Scientist: The target, an ESAT-6-like protein from Bacillota, has a lone tryptophan in a loop beside the largely hydrophobic helices of its binding site.

The target sequence is: MSERIMMTPQELNDAATFLRQRLEAINQEVSQLKSKIDDVSSRWEGAAQQSFINQFENDMYPILRDTLPQVIDGVASELDAAANAIRDTDASLASAFKG

The starting minibinder, 83 residues long, is: MSEDEDDDDDEIFREIFEELADVFDKVAEIFRVAAKTSSNPDKVRDVVDKFADQYVEFERGLLENMDDDDDDEEEDEDEDEDD

Folding the sequences together gives this model.
């Protein structure tokens, strides 16, 4: 932070790629966790176990499946857009100096 | 009612706990990067707060639902113990 005040366009693109790759890995693990919970839920019969499954499916899973990807994809897209904006600004400054 | 496939279920509960903790660690790491690089870090932080709240409630519900018939009195809050 203190040493690097701004990122280069390539570093911004690389961060977007990192976020997308890590999100895909998280999605795979969340899918596996959901499958494991679904498998167990077919065998669980108690009210406490049913309450646990409902908490996962209604409260946590939507965050992991929907909200998290929306935020991360949004940040990744903003990083790519910021890289493009910096490239445009550098081109404008170069023209002004030659100008 | 039925009775003894529960040993397998206890292991599956433990595996679910461990996988959930691993997912939480990965989610926290991806959010750290996103918050440092986002033009709107408050939105990222809001999602982190919602996820952390749900994780705490989920973990507490799991512990309360495990088996509560009367293993009472294990509630000294020493920090020798981590779950």
């Amino acid at each position: 932070m203190s040493e690097r005040i701004m990122m280069t366009p390539q570093e911004l693109n690389d961060a977007a790629t990192f976020l997308r790759q890590r999100l895909e890995a998280i999605n795979q693990e969340v899918s596996q966790l959901k499958s494991k919970i679904d498998d167990v839920s077919s065998r669980w019969e108690g009210a406490a176990q049913q309450s646990f499954i409902n908490q996962f499916e209604n409260d946590m899973y939507p965050i992991l499946r929907d909200t998290l990807p929306q935020v991360i994809d949004g940040v990744a897209s903003e990083l790519d857009a910021a890289a493009n904006a910096i490239r445009d600004t550098d081109a404008s400054l170069a023209s002004a100096f030659k100008g | 009612m039925s009775e003894d496939e529960d040993d397998d279920d206890d292991e599956i509960f433990r595996e679910i706990f461990e996988e959930l903790a691993d997912v939480f660690d990965k989610v926290a790491e991806i959010f750290r990067v996103a918050a440092k690089t986002s033009s709107n870090p408050d939105k990222v932080r809001d999602v982190v707060d919602k996820f952390a709240d749900q994780y705490v409630e989920f973990e507490r519900g799991l512990l309360e639902n495990m088996d509560d018939d009367d293993d009472d009195e294990e509630e000294d809050e020493d920090e020798d113990e981590d779950d």

Colleague: Every structure and binding outcome we discuss is computed, not measured.

Scientist: I'm deciding whether to order the binder mutant Glu29→Leu/Phe51→Gln/Asn65→Asp. Does it bind better or worse than the start?

Colleague: Worse; predicted binding drops. Leu29, on the binder's first helix, loses a salt bridge to target Arg22. On the second helix, Gln51 keeps target Ile63 but loses Leu64, and Asp65 only grazes target Ala48. Lost charge pairing and lost hydrophobic contact could both contribute.

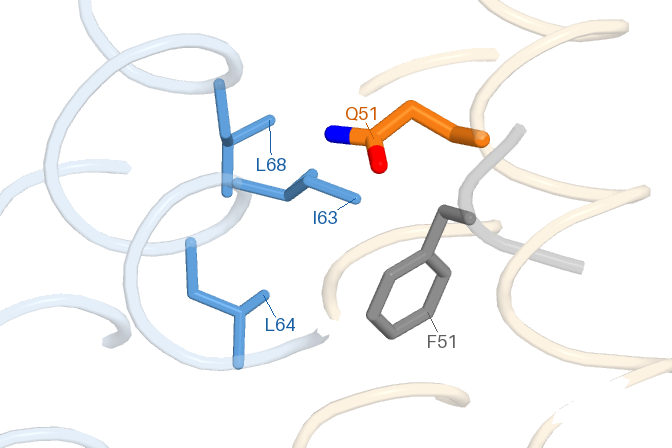
Phe51→Gln is shown with the old side chain gray, the new one orange, and target Ile63, Leu64 and Leu68 blue. Each close-up shows one of several predicted models, with close polar atoms joined by dashes; the text counts only contacts that most of the models share.

Scientist: Up, down or flat: how does Ile12→Ala/Leu62→Ile affect binding?

Colleague: Flat, in the prediction. The shorter Ala12 hardly reaches target Val40, while Ile62 meets target Phe52 as leucine did. The Val40 contact seems dispensable.

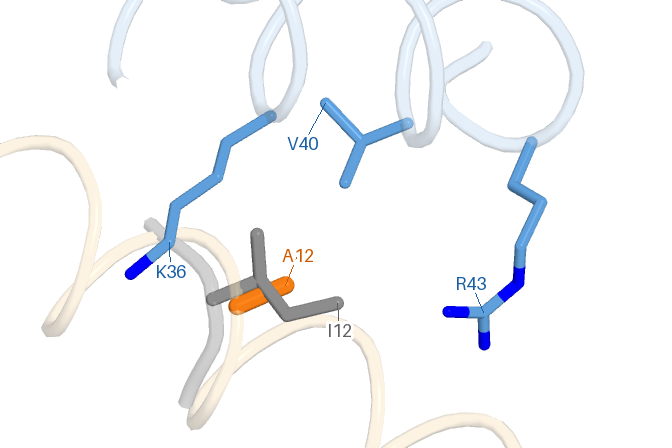
Ile12→Ala is shown with target Lys36, Val40 and Arg43.

Scientist: Weaker or stronger: the binder with Val23→Ala/Phe58→Tyr?

Colleague: Predicted weaker, with no reliable bound structure. Binder Val23 originally touches target Glu29, Val30 and Leu64, and Phe58 lies against target Phe52, Phe56 and Met60. Alanine may leave a gap, but the two mutations aren't separated here.

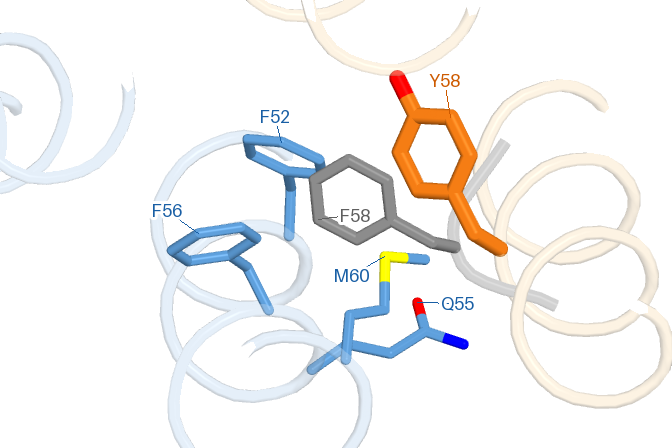
Phe58→Tyr is shown with target Phe52, Gln55, Phe56 and Met60.

Scientist: Rank Val23→Arg/Ser38→Met against the running best.

Colleague: The running best is predicted to bind far more strongly, and the mutant's placement is uncertain. Arginine would bring a long, charged chain toward target Val30 and Leu64. Methionine might crowd the spot where the binder's loop serine meets target Val75.

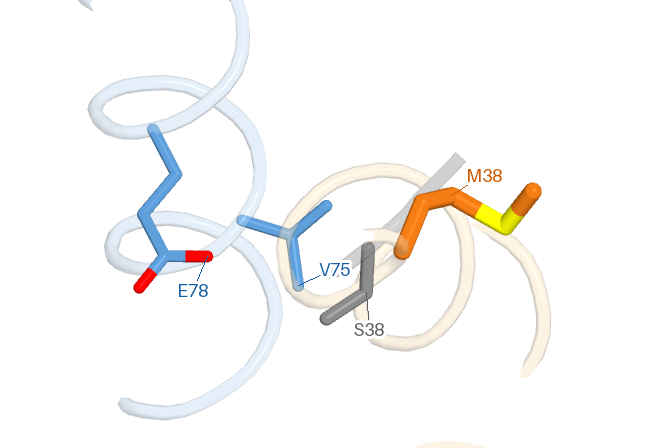
Ser38→Met is laid onto the earlier design's pose beside target Val75 and Glu78.

Scientist: Is Glu29→Phe/Ala34→Met a stronger or weaker binder than the running best?

Colleague: Weaker, as modelled. Binder Met34 reaches beyond target Val75 to Leu19 and Ile72, while Phe29 trades the salt bridge with target Arg22 for contact with Phe18. Binder Val23, Ile30 and Phe31 also lose contacts, so the added bulk may disturb existing packing.

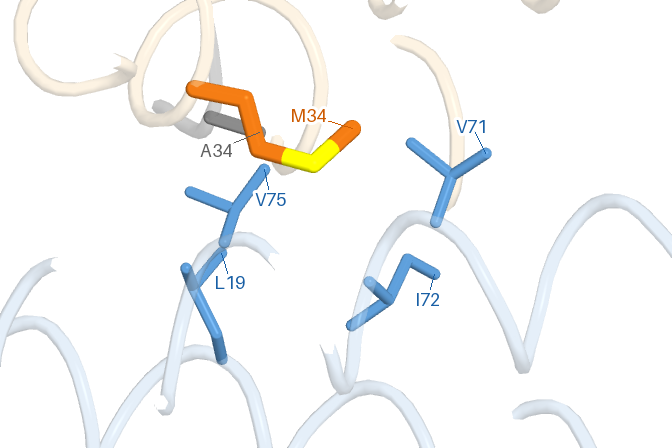
Ala34→Met is shown with target Leu19, Val71, Ile72 and Val75.

Scientist: If I order Val44→Leu/Phe58→Val, should I expect better or worse binding?

Colleague: Neither; expect about the same. On the binder's second helix, Leu44 settles against target Val71, which valine only brushed. Val58 keeps target Phe52 but exchanges Phe56 and Met60 for Gln55. The effects may be small, or they may cancel.

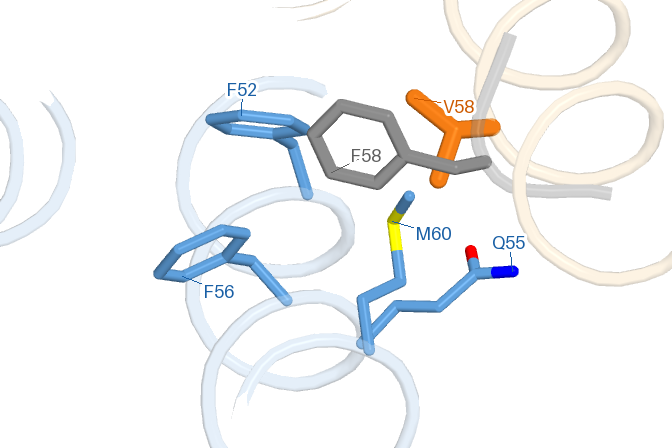
Phe58→Val is shown with target Phe52, Gln55, Phe56 and Met60.

Scientist: Does binding go up, down or stay flat with Glu29→Trp/Val44→Met?

Colleague: Down, by prediction. Binder Met44 rests on target Val71 and Val75, but Trp29 gives up the bridge to target Arg22 and scarcely meets Phe18. Every replacement of binder Glu29 has accompanied a decline, suggesting that the charge pair matters.

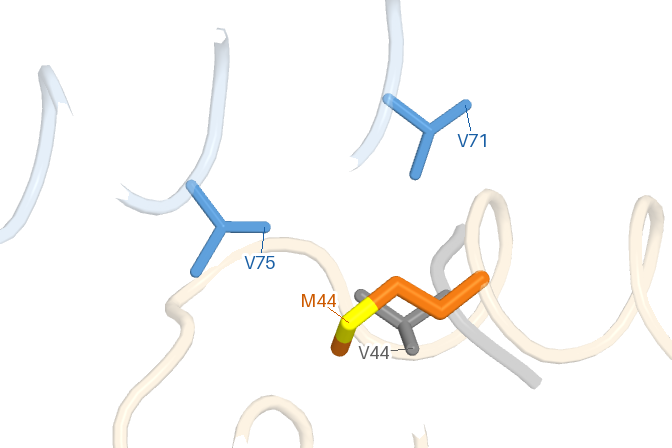
Val44→Met is shown with target Val71 and Val75.

Scientist: Weaker or stronger with Ile12→Val/Phe13→Gln/Phe58→Tyr?

Colleague: Neither, as computed. Binder Val12 still meets target Val40, and Gln13 still lies against that lone target tryptophan, Trp44, so an aromatic partner seems optional. Tyr58 touches target Phe52, Gln55 and Met60. Its tolerance here points toward Val23→Ala as the earlier liability.

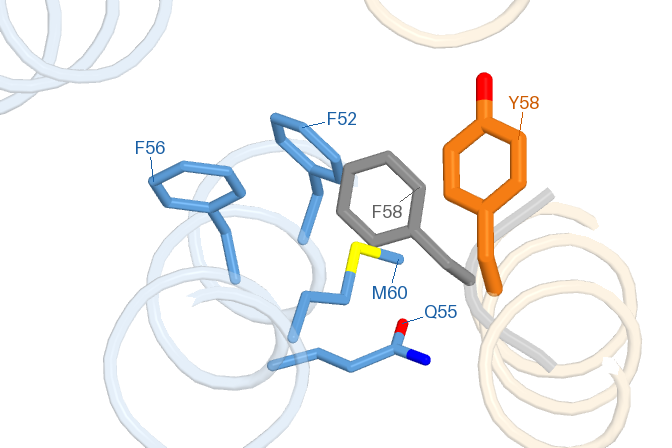
Phe58→Tyr is shown among target Phe52, Gln55, Phe56 and Met60.

Scientist: Which binds more strongly, Ser38→Trp/Phe51→Tyr or the running best?

Colleague: The running best, by a wide predicted margin. The mutant has no trustworthy docked arrangement, so I can only infer why. Tryptophan may be too large beside target Val75, and tyrosine brings a hydroxyl toward the target's nonpolar Ile63 and Leu64.

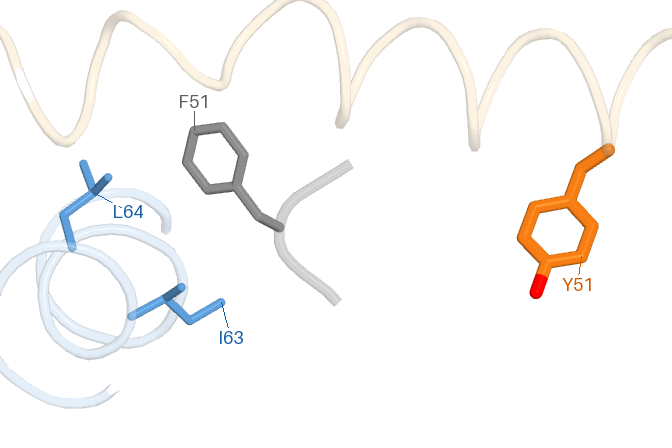
Phe51→Tyr is laid onto the earlier design's pose beside target Ile63 and Leu64.

Scientist: Is Ser38→Gly/Phe51→Glu/Glu57→Lys a stronger or weaker binder?

Colleague: Far weaker in the prediction, again without a dependable structure. Burying glutamate against target Ile63 and Leu64 would be costly, and glycine may loosen the binder's loop. Binder Glu57 only skims target Gln55, making it a less obvious suspect.

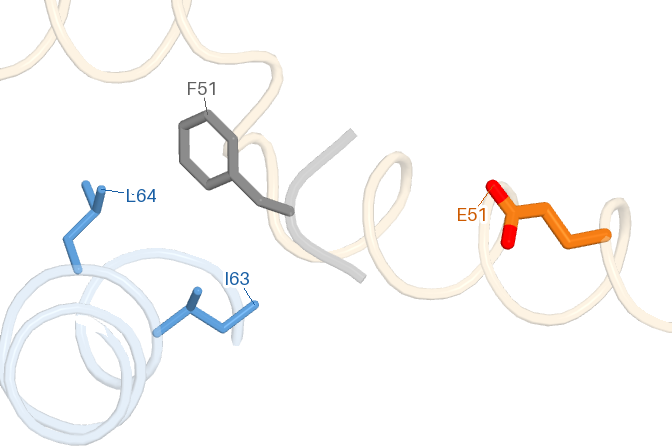
Phe51→Glu is laid onto the earlier design's pose beside target Ile63 and Leu64.

Scientist: I'm considering ordering Leu20→Ile/Val33→Phe/Ser38→Gly. Better or worse?

Colleague: Worse; modelled binding falls, and the start remains the running best. On the binder's first helix, Ile20 adds target Leu33 and Phe33 adds target Ala15. However, Gly38 and Ala34 both lose target Val75, and contacts with target Leu23 and Ile26 disappear. The local gains apparently cost packing elsewhere.

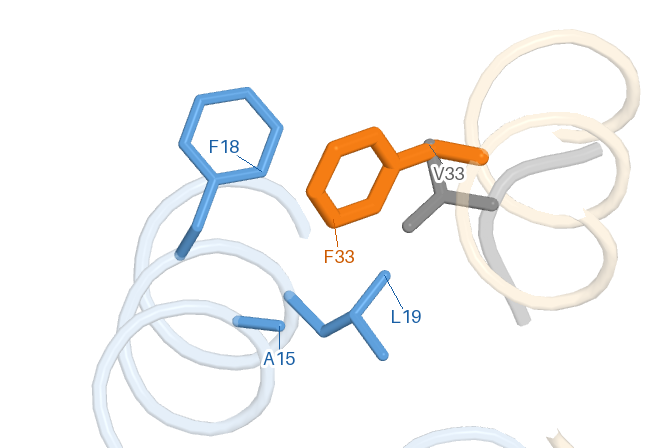
Val33→Phe is shown with target Ala15, Phe18 and Leu19.

Scientist: Up, down or flat for Thr37→Lys/Asn65→Ala?

Colleague: Up, by prediction, so this becomes the running best. Binder Lys37 touches target Leu79 as threonine did, while position 65 shifts from target Ala48 to Gln49 and Phe52. Binder Ser39 gains a backbone hydrogen bond to target Glu78, which may steady the loop. Some packing on target Ile72 and Val75 is lost, so the contacts explain the gain only partly.

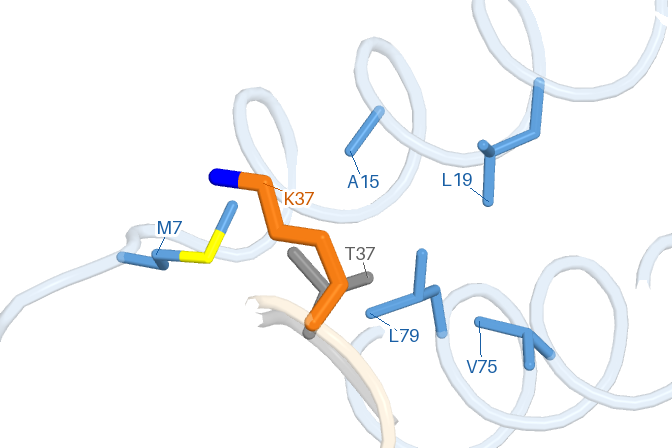
Thr37→Lys is shown with target Met7, Ala15, Leu19, Val75 and Leu79.

Scientist: Weaker or stronger when Glu19→Ile/Lys26→Tyr is added?

Colleague: Stronger, as modelled, and both mutations carry forward. Binder Glu19 sits near the like charge of target Glu29. Isoleucine removes that repulsion and lies against target Glu29, Gln32, Leu33 and Lys36. Binder Tyr26 gives up a salt bridge to target Glu29 but spreads across Arg22, Ala25, Ile26 and Glu29. The carbon portions of charged side chains offer packing surface, which may suit both replacements.

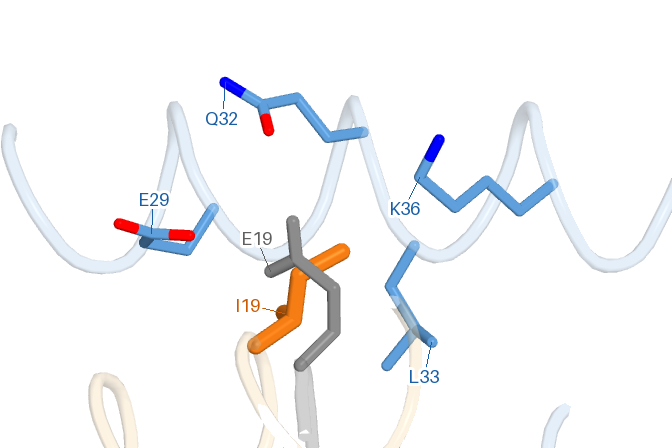
Glu19→Ile is shown with target Glu29, Gln32, Leu33 and Lys36.

Scientist: How does Val27→Leu/Phe58→Val rank against that running best?

Colleague: The running best is predicted to bind far more strongly. Binder Leu27 presses on target Ile26 and Leu68, which valine hardly reached, and Val58 loses target Phe56. The binder's loop also lets go of target Val75 and Glu78. Since Val58 was tolerated earlier, I suspect leucine wedges the helices apart.

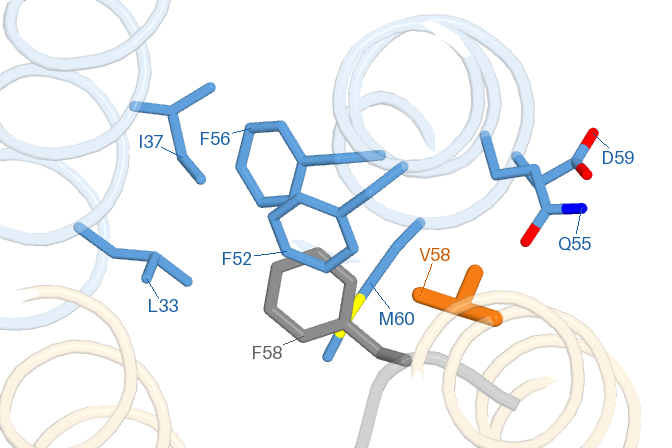
Phe58→Val is shown with target residues including Phe52, Gln55, Phe56 and Met60.

Scientist: Is Val23→Ile/Phe58→Val/Asp68→Glu stronger or weaker than the running best?

Colleague: Stronger in the prediction, and all three are kept. Binder Ile23 adds target Val30 to Glu29 and Leu64. The longer Glu68 retains hydrogen bonds to the target backbone at Ala47 and Ala48 and adds one at Gln49; an acid suits the start of a helix, where backbone amides lack partners. Val58 again loses target Phe56, but binder Leu20, Gln54 and Tyr55 gain target Met60. No single mutation can take the credit.

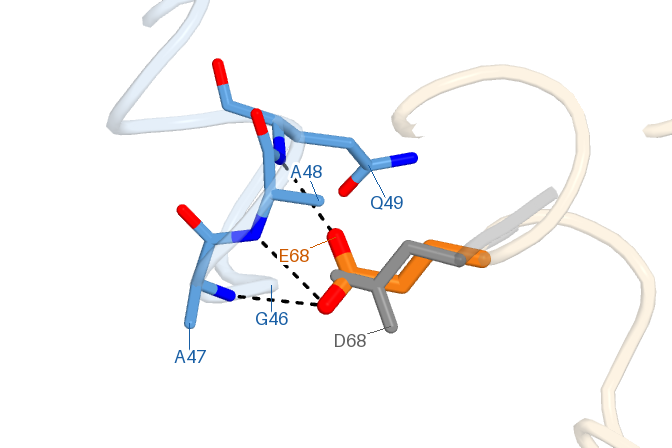
Asp68→Glu is shown with target Gly46, Ala47, Ala48 and Gln49.

Scientist: Would ordering Leu20→Ile/Val33→Phe on this background get me better or worse binding?

Colleague: Much worse; predicted binding drops sharply. Binder Ile20 loses target Met60, as does Tyr55. Phe33 again adds target Ala15, while binder Ile30 again loses target Leu23. The pair is unfavorable even with binder Ser38 intact, perhaps because altered branching and bulk shift the first helix.

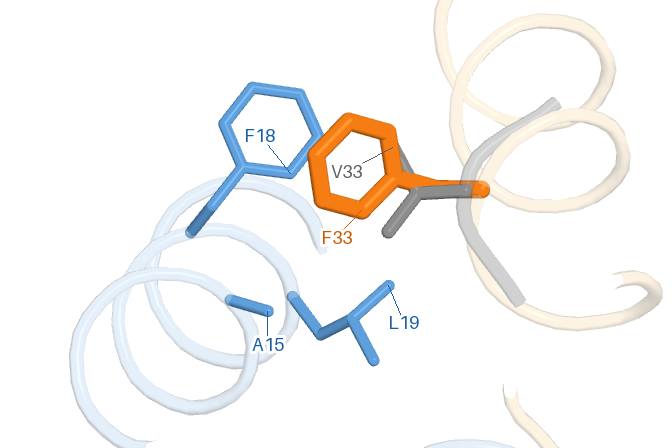
Val33→Phe is shown beside target Ala15, Phe18 and Leu19.

Scientist: Up, down or flat with Lys37→Glu/Lys43→Asp?

Colleague: Flat, as computed, so neither is kept. Binder Glu37 holds target Met7 and Leu79 but loses Ala15, and Asp43 largely withdraws from target Val71. Positive charge seems unnecessary at these positions.

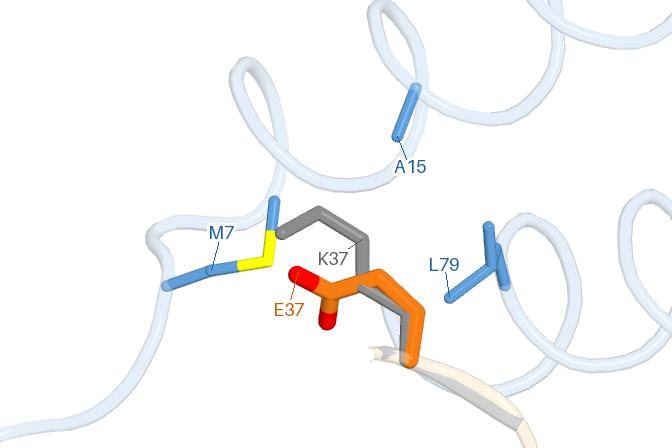
Lys37→Glu is shown with target Met7, Ala15 and Leu79.

Scientist: Which design is best overall?

Colleague: The one carrying Glu19→Ile/Val23→Ile/Lys26→Tyr/Thr37→Lys/Phe58→Val/Asn65→Ala/Asp68→Glu. It is predicted to bind far better than the start, with a confidently modelled interface.

Its sequence is: MSEDEDDDDDEIFREIFEILADIFDYVAEIFRVAAKKSSNPDKVRDVVDKFADQYVEVERGLLEAMDEDDDDEEEDEDEDEDD

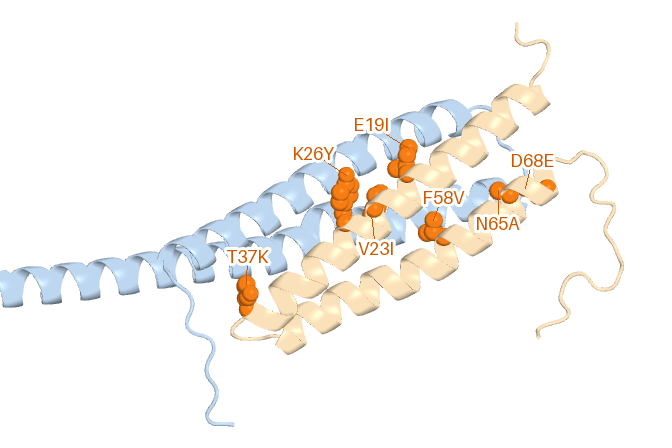
The final complex shows the target in pale blue and the binder in pale orange, with side chains that differ from the start as orange spheres.

Scientist: So what does this target want from a binder?

Colleague: The predictions favor two helices with closely fitted hydrophobic side chains, though mutations made in groups leave each position's role an inference. Binder Ile19, Ile23 and Tyr26 cover the surface around target Glu29. Binder Ile30, Val33 and Ala34 meet target Leu19, while Leu20, Phe51 and Tyr55 gather around target Met60.

They also favor polar anchors around that core: binder Glu29 paired with target Arg22, Asp9 with target Arg43 and Trp44, Glu15 with target Lys36, Ser39 with target Glu78, and Glu68 with the target backbone. Binder positions 12, 13, 37, 58 and 62 appear more forgiving.

On the binder, the predictions favor keeping serine at 38, an acid at 29 and a medium, branched hydrophobe at 23. They argue against polar or charged replacements for Phe51, against Ile20 combined with Phe33, and against extra bulk at 27 or 34, where new contacts come with losses elsewhere.